Side-chain swaps in a helical minibinder against a transposase domain

The target was the transposase InsH N-terminal domain-containing protein from Clostridium, possibly represented by a single domain.

Target sequence: MNYICGDDREQIRVESIEDYVEKDNEIRVIDKIVDYMNLKSMGFITGNNEAVGRPKFDPKDLLKLYIYGYFNGIRSSRKLSKQCVINKEVIWLTKGLQPKYRVIADFRKNHVEYLEKVFKCFVSYCIELGLYGKELIVVDGTKLEASASKRKHYSRNKL

Starting binder: EKLTLDDIAKMIIALFGAEDAAEESGDKELYKKVDKLFDKFKEALSKAKTKEEFSESMEKIVKSL

All structures and changes in binding described here were predicted by computation, and none was checked by experiment.

The first trial combined K10R in binder helix 1 with F54R in helix 3. Lys10 had rested against target Glu116, and Phe54 against target Val123 and Ile127. Following these swaps, the binder was predicted to bind more weakly. Arg10 kept its contact, but Arg54 found no steady partner and the binder shifted on the target. A charged side chain probably suited that nonpolar patch poorly, although the swaps were not separated. The starting binder remained the parent sequence.

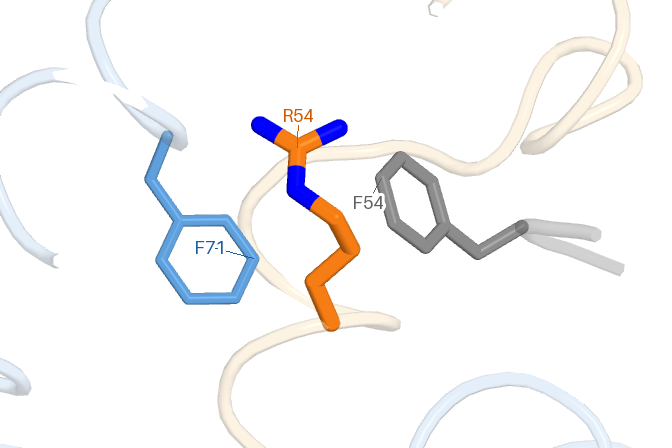
F54R near target Phe71, with the old binder overlaid on the new pose; the old side chain is gray, the new one orange and target residues blue. The close-ups each come from a single predicted structure, whose polar contacts are dashed; only those that persist from model to model count as bonds in the text.

The second trial paired D35Y with F54Y. Asp35, in helix 2, had formed a salt bridge and a backbone hydrogen bond with target Arg75, while Phe54 covered target Val123 and Ile127. The variant came out level with the parent sequence in the prediction and was not kept. Tyr54 preserved the ring's contacts, and Tyr35 lay against Arg75. That arginine also lost its salt bridge to binder Asp39 but gained one to binder Glu19, which may have compensated.

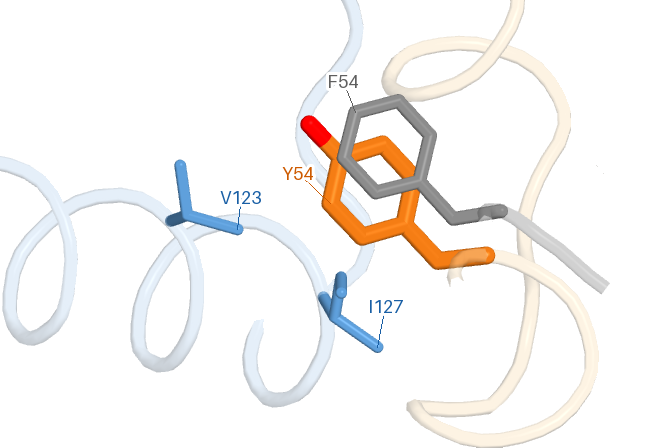
F54Y with target Val123 and Ile127.

The third trial introduced D20S and S46A. Asp20, in helix 1, had hydrogen-bonded to the side chain and backbone of target Ser77 and paired with target Arg108; Ser46, in helix 2, only grazed target Gly133. With these swaps, the binder was expected to bind far more loosely, and no reliable complex emerged. Loss of the carboxylate was the likelier cause, since serine is shorter and carries no charge.

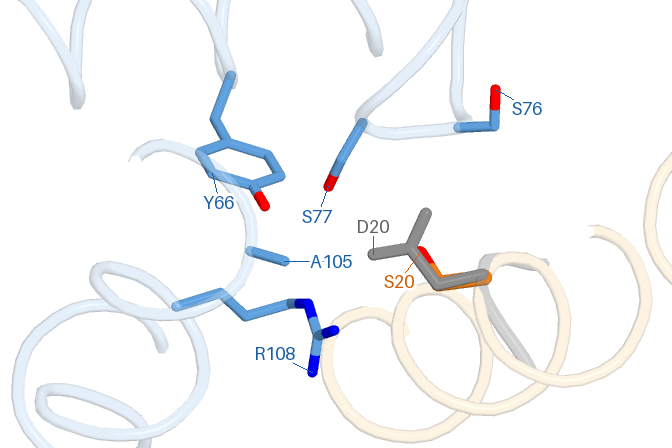
D20S overlaid on the earlier pose, near target Ser77 and Arg108.

The fourth trial made L5M and K42V. Leu5, in helix 1, had touched target Lys120, and Lys42, in helix 2, lay against target Phe71 and near the like charge of target Arg75. This variant was a stronger predicted binder and became the parent sequence. Met5 reached target Val123 as well as Lys120, and Val42 settled against target Tyr70. Added nonpolar contact, relief of charge repulsion, or both could have accounted for the gain.

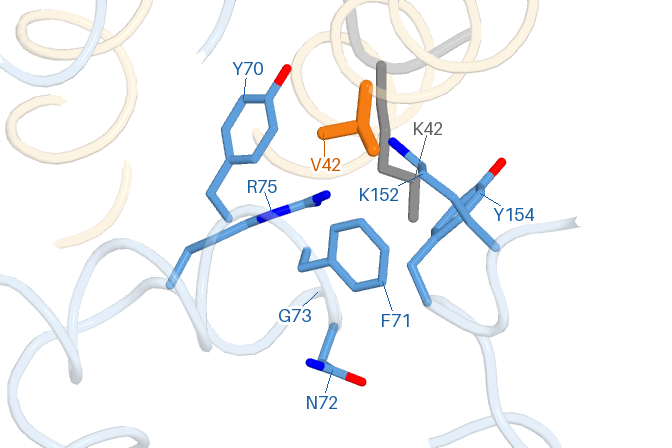
K42V with target Tyr70, Phe71 and Arg75.

The fifth trial combined D20L with L45W. Asp20 had bonded to target Ser77 and Arg108, and Leu45, in helix 2, sat among target Tyr70, Val123, Cys126 and Ile127. Relative to the parent sequence, the pair was predicted to bind far worse, and the binder could not be placed with confidence. Leucine could not make aspartate's polar bonds, and tryptophan may have been too bulky, but their effects could not be told apart.

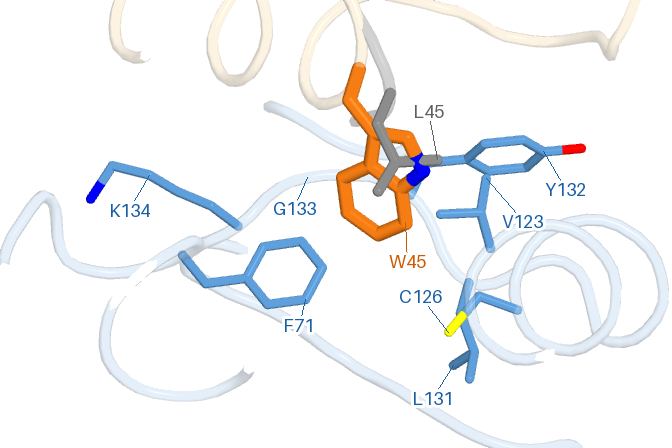
L45W with target Phe71, Val123 and Cys126.

The sixth trial was F38M alone, in helix 2, where the ring had leaned on target Tyr70 and Arg75. Applied to the parent sequence, the swap favored binding in the model and was carried forward. Met38 kept both partners, while binder Tyr31 gained contact with target Ser76 and binder Val42 with target Phe71. The flexible side chain may have let its neighbors settle, though the contacts offered no firm explanation.

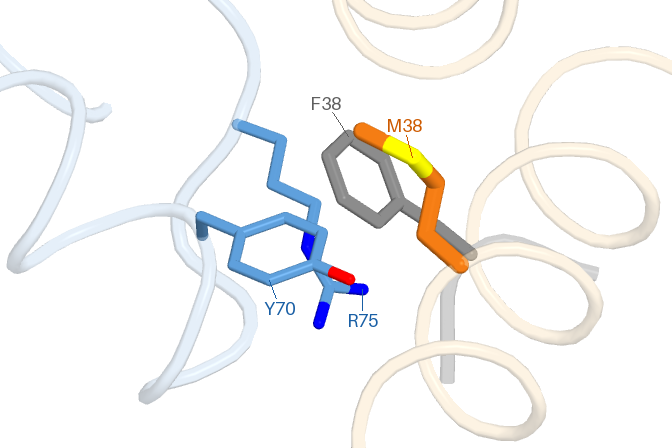
F38M with target Tyr70 and Arg75.

The seventh trial placed K49P in the loop between helices 2 and 3, where lysine had only brushed target Ile127. Following this swap, predicted binding was much weaker. Pro49 made no steady contact, binder Val42 and Leu45 both lost target Phe71, and binder Tyr31 lost target Ser76. Proline restricts the backbone, so it may have distorted the loop and displaced helix 2.

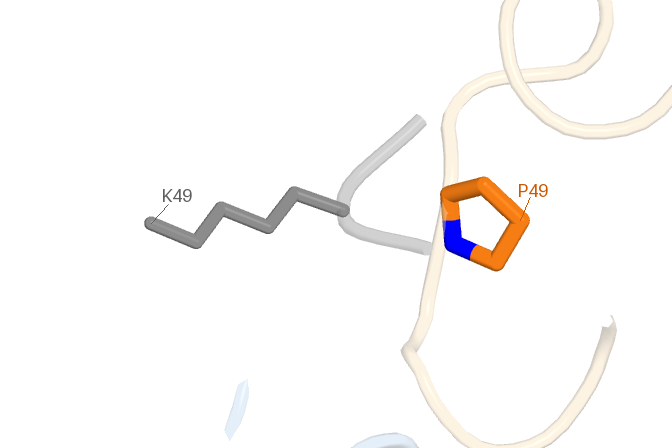
K49P, with the old binder overlaid on the new pose and no target residue close enough to draw.

The eighth trial joined S46K to F54Y. Ser46 had no steady partner, and Phe54 lay on target Val123 and Ile127. The variant came out ahead in the prediction and became the parent sequence. Lys46 reached target Tyr132, and Tyr54 retained both nonpolar contacts. The longer lysine may have extended the interface, but neither swap was tested alone.

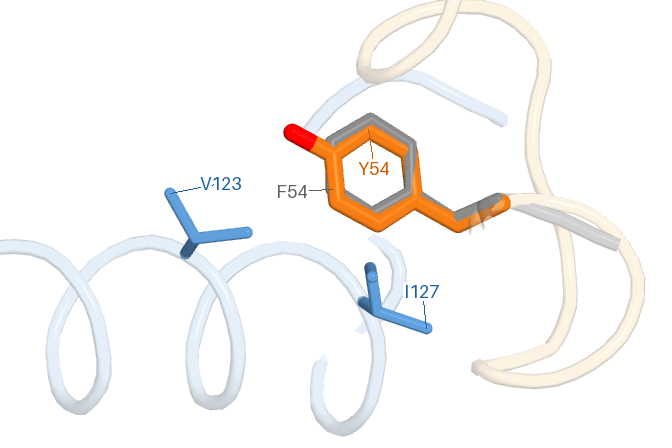
F54Y with target Val123 and Ile127.

The ninth trial made E23S and K46T. Glu23, in helix 1, had hydrogen-bonded to target Ser76 and touched target Arg78, while Lys46 met target Tyr132. With both swaps, the binder was expected to bind as before, and the parent sequence stood. Ser23 scarcely reached its partners and Thr46 had none. These contacts therefore seemed dispensable, which cautioned against crediting Lys46 for the preceding gain.

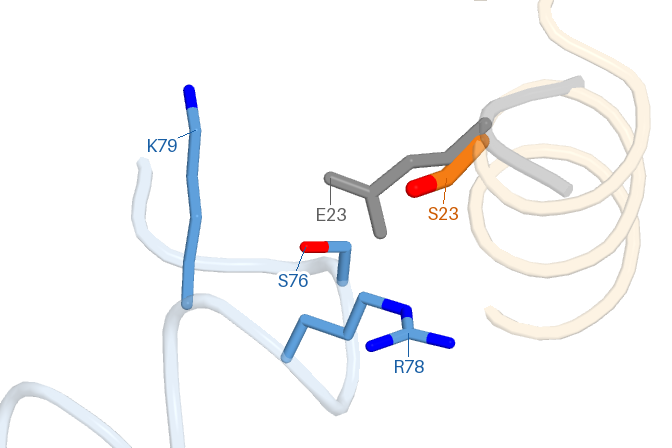
E23S with target Ser76, Arg78 and Lys79.

The tenth trial was M38L, at the methionine lying against target Tyr70 and Arg75. The result was a comparable predicted binder, which was not adopted. Leu38 held the same partners, suggesting that another nonpolar side chain of similar size could serve.

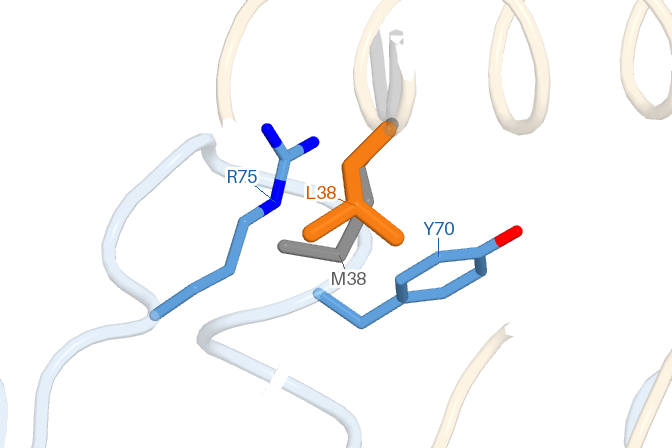
M38L with target Tyr70 and Arg75.

The eleventh trial introduced D6F in helix 1, where aspartate had formed a salt bridge with target Lys120. Relative to the parent sequence, the variant was predicted to bind far worse, and it yielded no dependable binding geometry. Replacing a complementary charge with a bulky ring probably removed an important anchor.

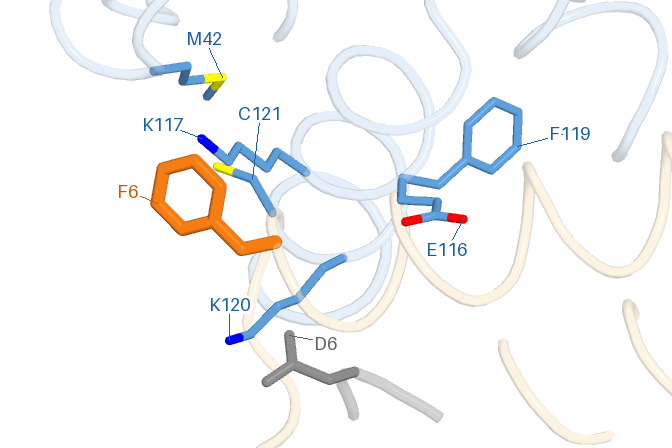
D6F overlaid on the earlier pose, near target Glu116, Lys117 and Lys120.

The twelfth trial combined F16E with E23Q. Phe16, in helix 1, had nestled among target Tyr66, Tyr70, Arg75 and Phe119, and Glu23 contacted target Ser76 and Arg78. Together the swaps strongly disfavored predicted binding, leaving no credible complex. Because position 23 had tolerated serine, the likelier cause was a charge placed in the largely aromatic pocket.

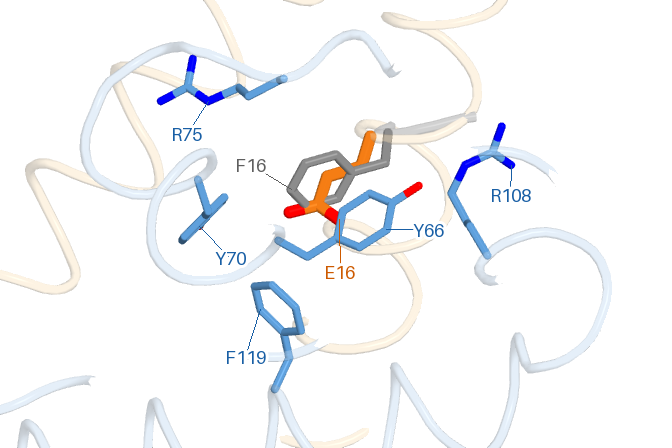
F16E overlaid on the earlier pose, near target Tyr66, Tyr70, Arg75 and Phe119.

The thirteenth trial was F41Y, at a helix 2 residue that only skimmed target Tyr70. Following the swap, predicted binding was about as strong as before, and the parent sequence was retained. Tyr41 remained just as marginal, so its hydroxyl apparently added little.

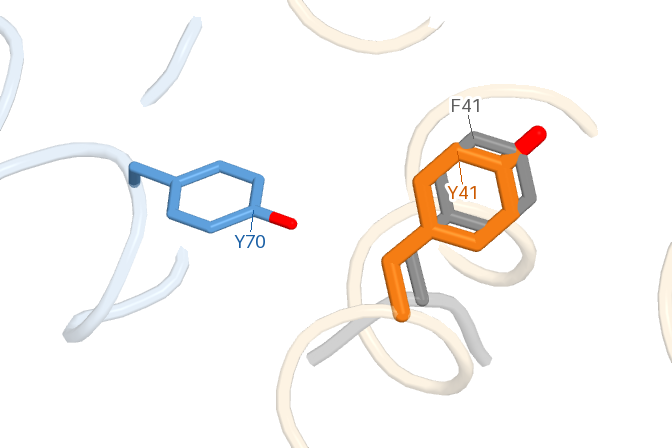
F41Y with target Tyr70.

The fourteenth trial made D20L by itself, replacing the partner of target Ser77 and Arg108. It came out far behind the parent sequence in the prediction. Leu20 touched target Ala105, Arg108 and Lys109, but the aspartate's hydrogen bonds and salt bridge were gone, as was the bond from binder Tyr31 to target Lys79. Nonpolar contact apparently could not replace that network, and this swap alone could have explained the fifth trial.

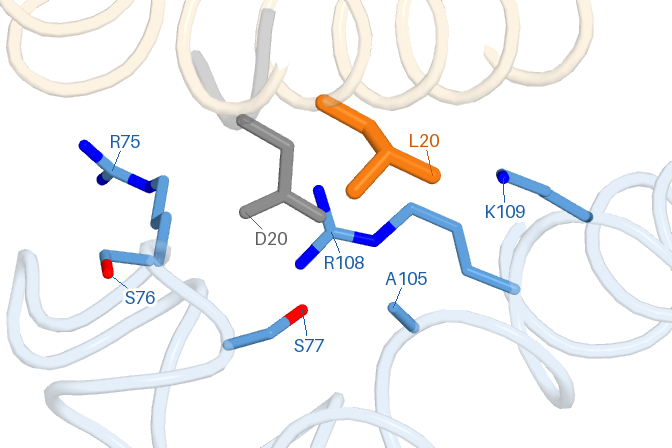
D20L with target Ser77, Ala105, Arg108 and Lys109.

The fifteenth trial paired I12D with K51M. Ile12, in helix 1, had touched target Tyr70 and Phe119; Lys51, in helix 3, lay along target Ser124 and Ile127 and paired with target Glu128. With these swaps, the binder was expected to hold as before, and neither was kept. Asp12 retained both neighbors and hydrogen-bonded to Tyr70, while Met51 lost only the salt bridge. The new bond, and a salt bridge from binder Lys10 to target Glu116, may have offset the costs.

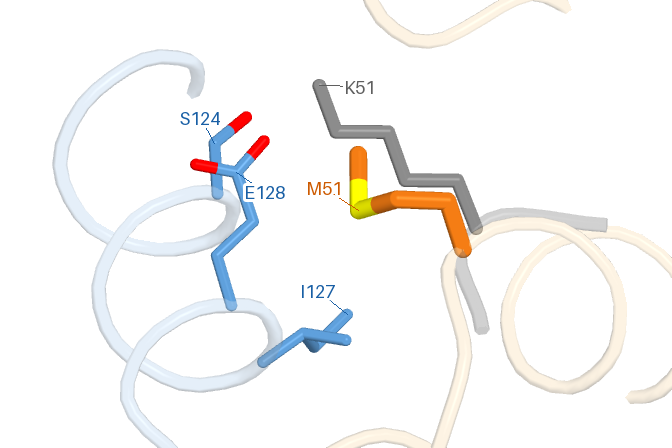
K51M with target Ser124, Ile127 and Glu128.

The sixteenth trial combined L30E with M38F, both in helix 2. Leu30 had no steady target contact, and Met38 touched target Tyr70 and Arg75. The variant was a comparable predicted binder and was set aside. Glu30 found no partner, and Phe38 kept both. Since restoring the ring had no evident cost here, methionine's earlier advantage may have depended on the surrounding sequence.

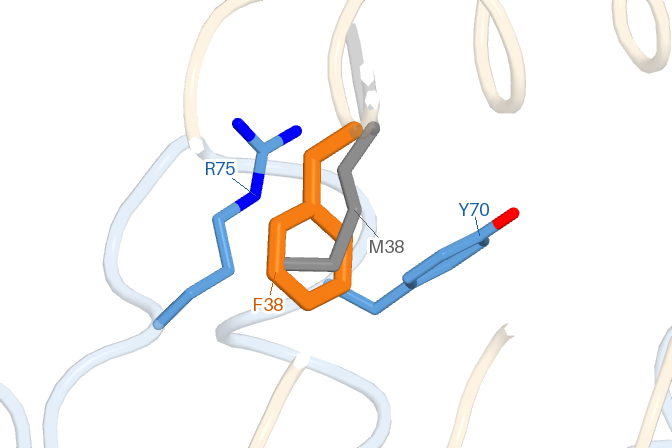
M38F with target Tyr70 and Arg75.

The seventeenth trial made I12E and D20Y. Ile12 had rested on target Tyr70 and Phe119, and Asp20 bonded to target Ser77 and Arg108. Relative to the parent sequence, predicted binding was far worse. Glu12 hydrogen-bonded to Tyr70, much as the tolerated Asp12 had. Tyr20 bonded to target Arg102 and touched target Ala105 and Arg108, but lost Ser77 and the salt bridge, again implicating position 20.

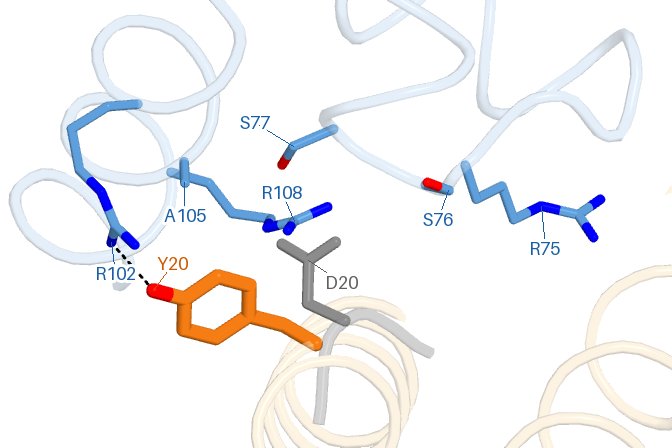
D20Y with target Ser77, Arg102, Ala105 and Arg108.

The eighteenth trial introduced A9G and K36R. Ala9, in helix 1, had sat against target Glu116 and Lys120, while Lys36, in helix 2, had no steady partner. The pair was binding-neutral in the model and was not carried forward. Gly9 barely reached those residues and Arg36 gained no contact, suggesting that neither side chain mattered much.

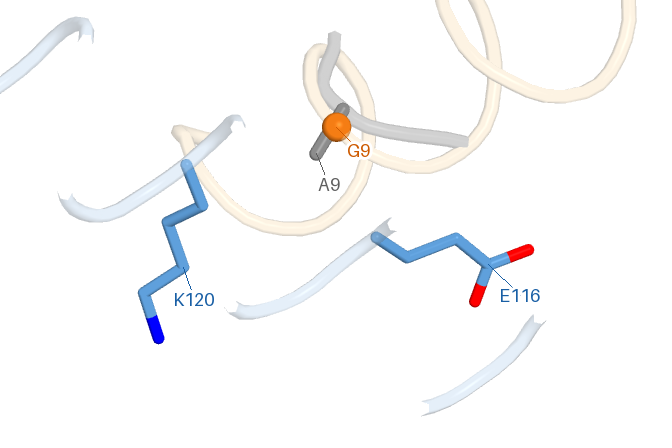
A9G with target Glu116 and Lys120.

The best design was thus the product of the eighth trial, carrying L5M, F38M, K42V, S46K and F54Y. It had a confidently modelled interface and was predicted to bind far better than the starting binder.

Final binder: EKLTMDDIAKMIIALFGAEDAAEESGDKELYKKVDKLMDKFVEALKKAKTKEEYSESMEKIVKSL

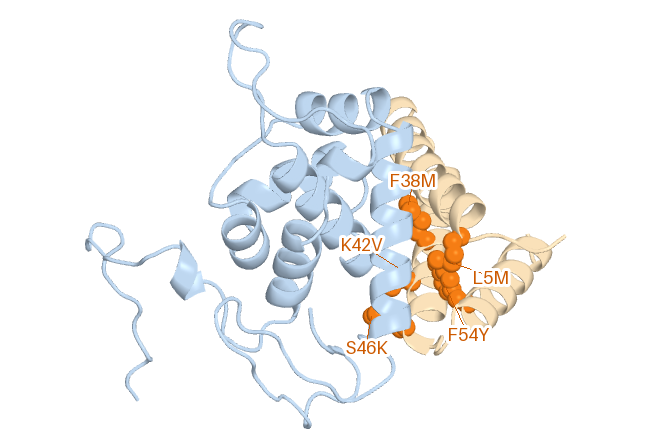
The final complex, with the target pale blue, the binder pale orange and side chains that differ from the start as orange spheres.

Overall, the predictions favored a binder with two acidic anchors flanking an aromatic contact on helix 1: Asp6 against target Lys120, Asp20 against target Ser77 and Arg108, and Phe16 among target Tyr66, Tyr70 and Phe119. They also favored moderately sized nonpolar side chains at binder positions 5, 38, 42 and 45, facing the target surface around Tyr70, Phe71 and Val123, and an aromatic ring at 54 over target Val123 and Ile127. Binder positions 9, 12, 23, 35, 41, 46 and 51 appeared more permissive, though mostly on the evidence of paired swaps. The predictions argued against replacing either anchoring aspartate or putting proline at loop position 49 and, less directly, against charge at 16 or 54, lysine at 42 beside target Arg75, and tryptophan at 45.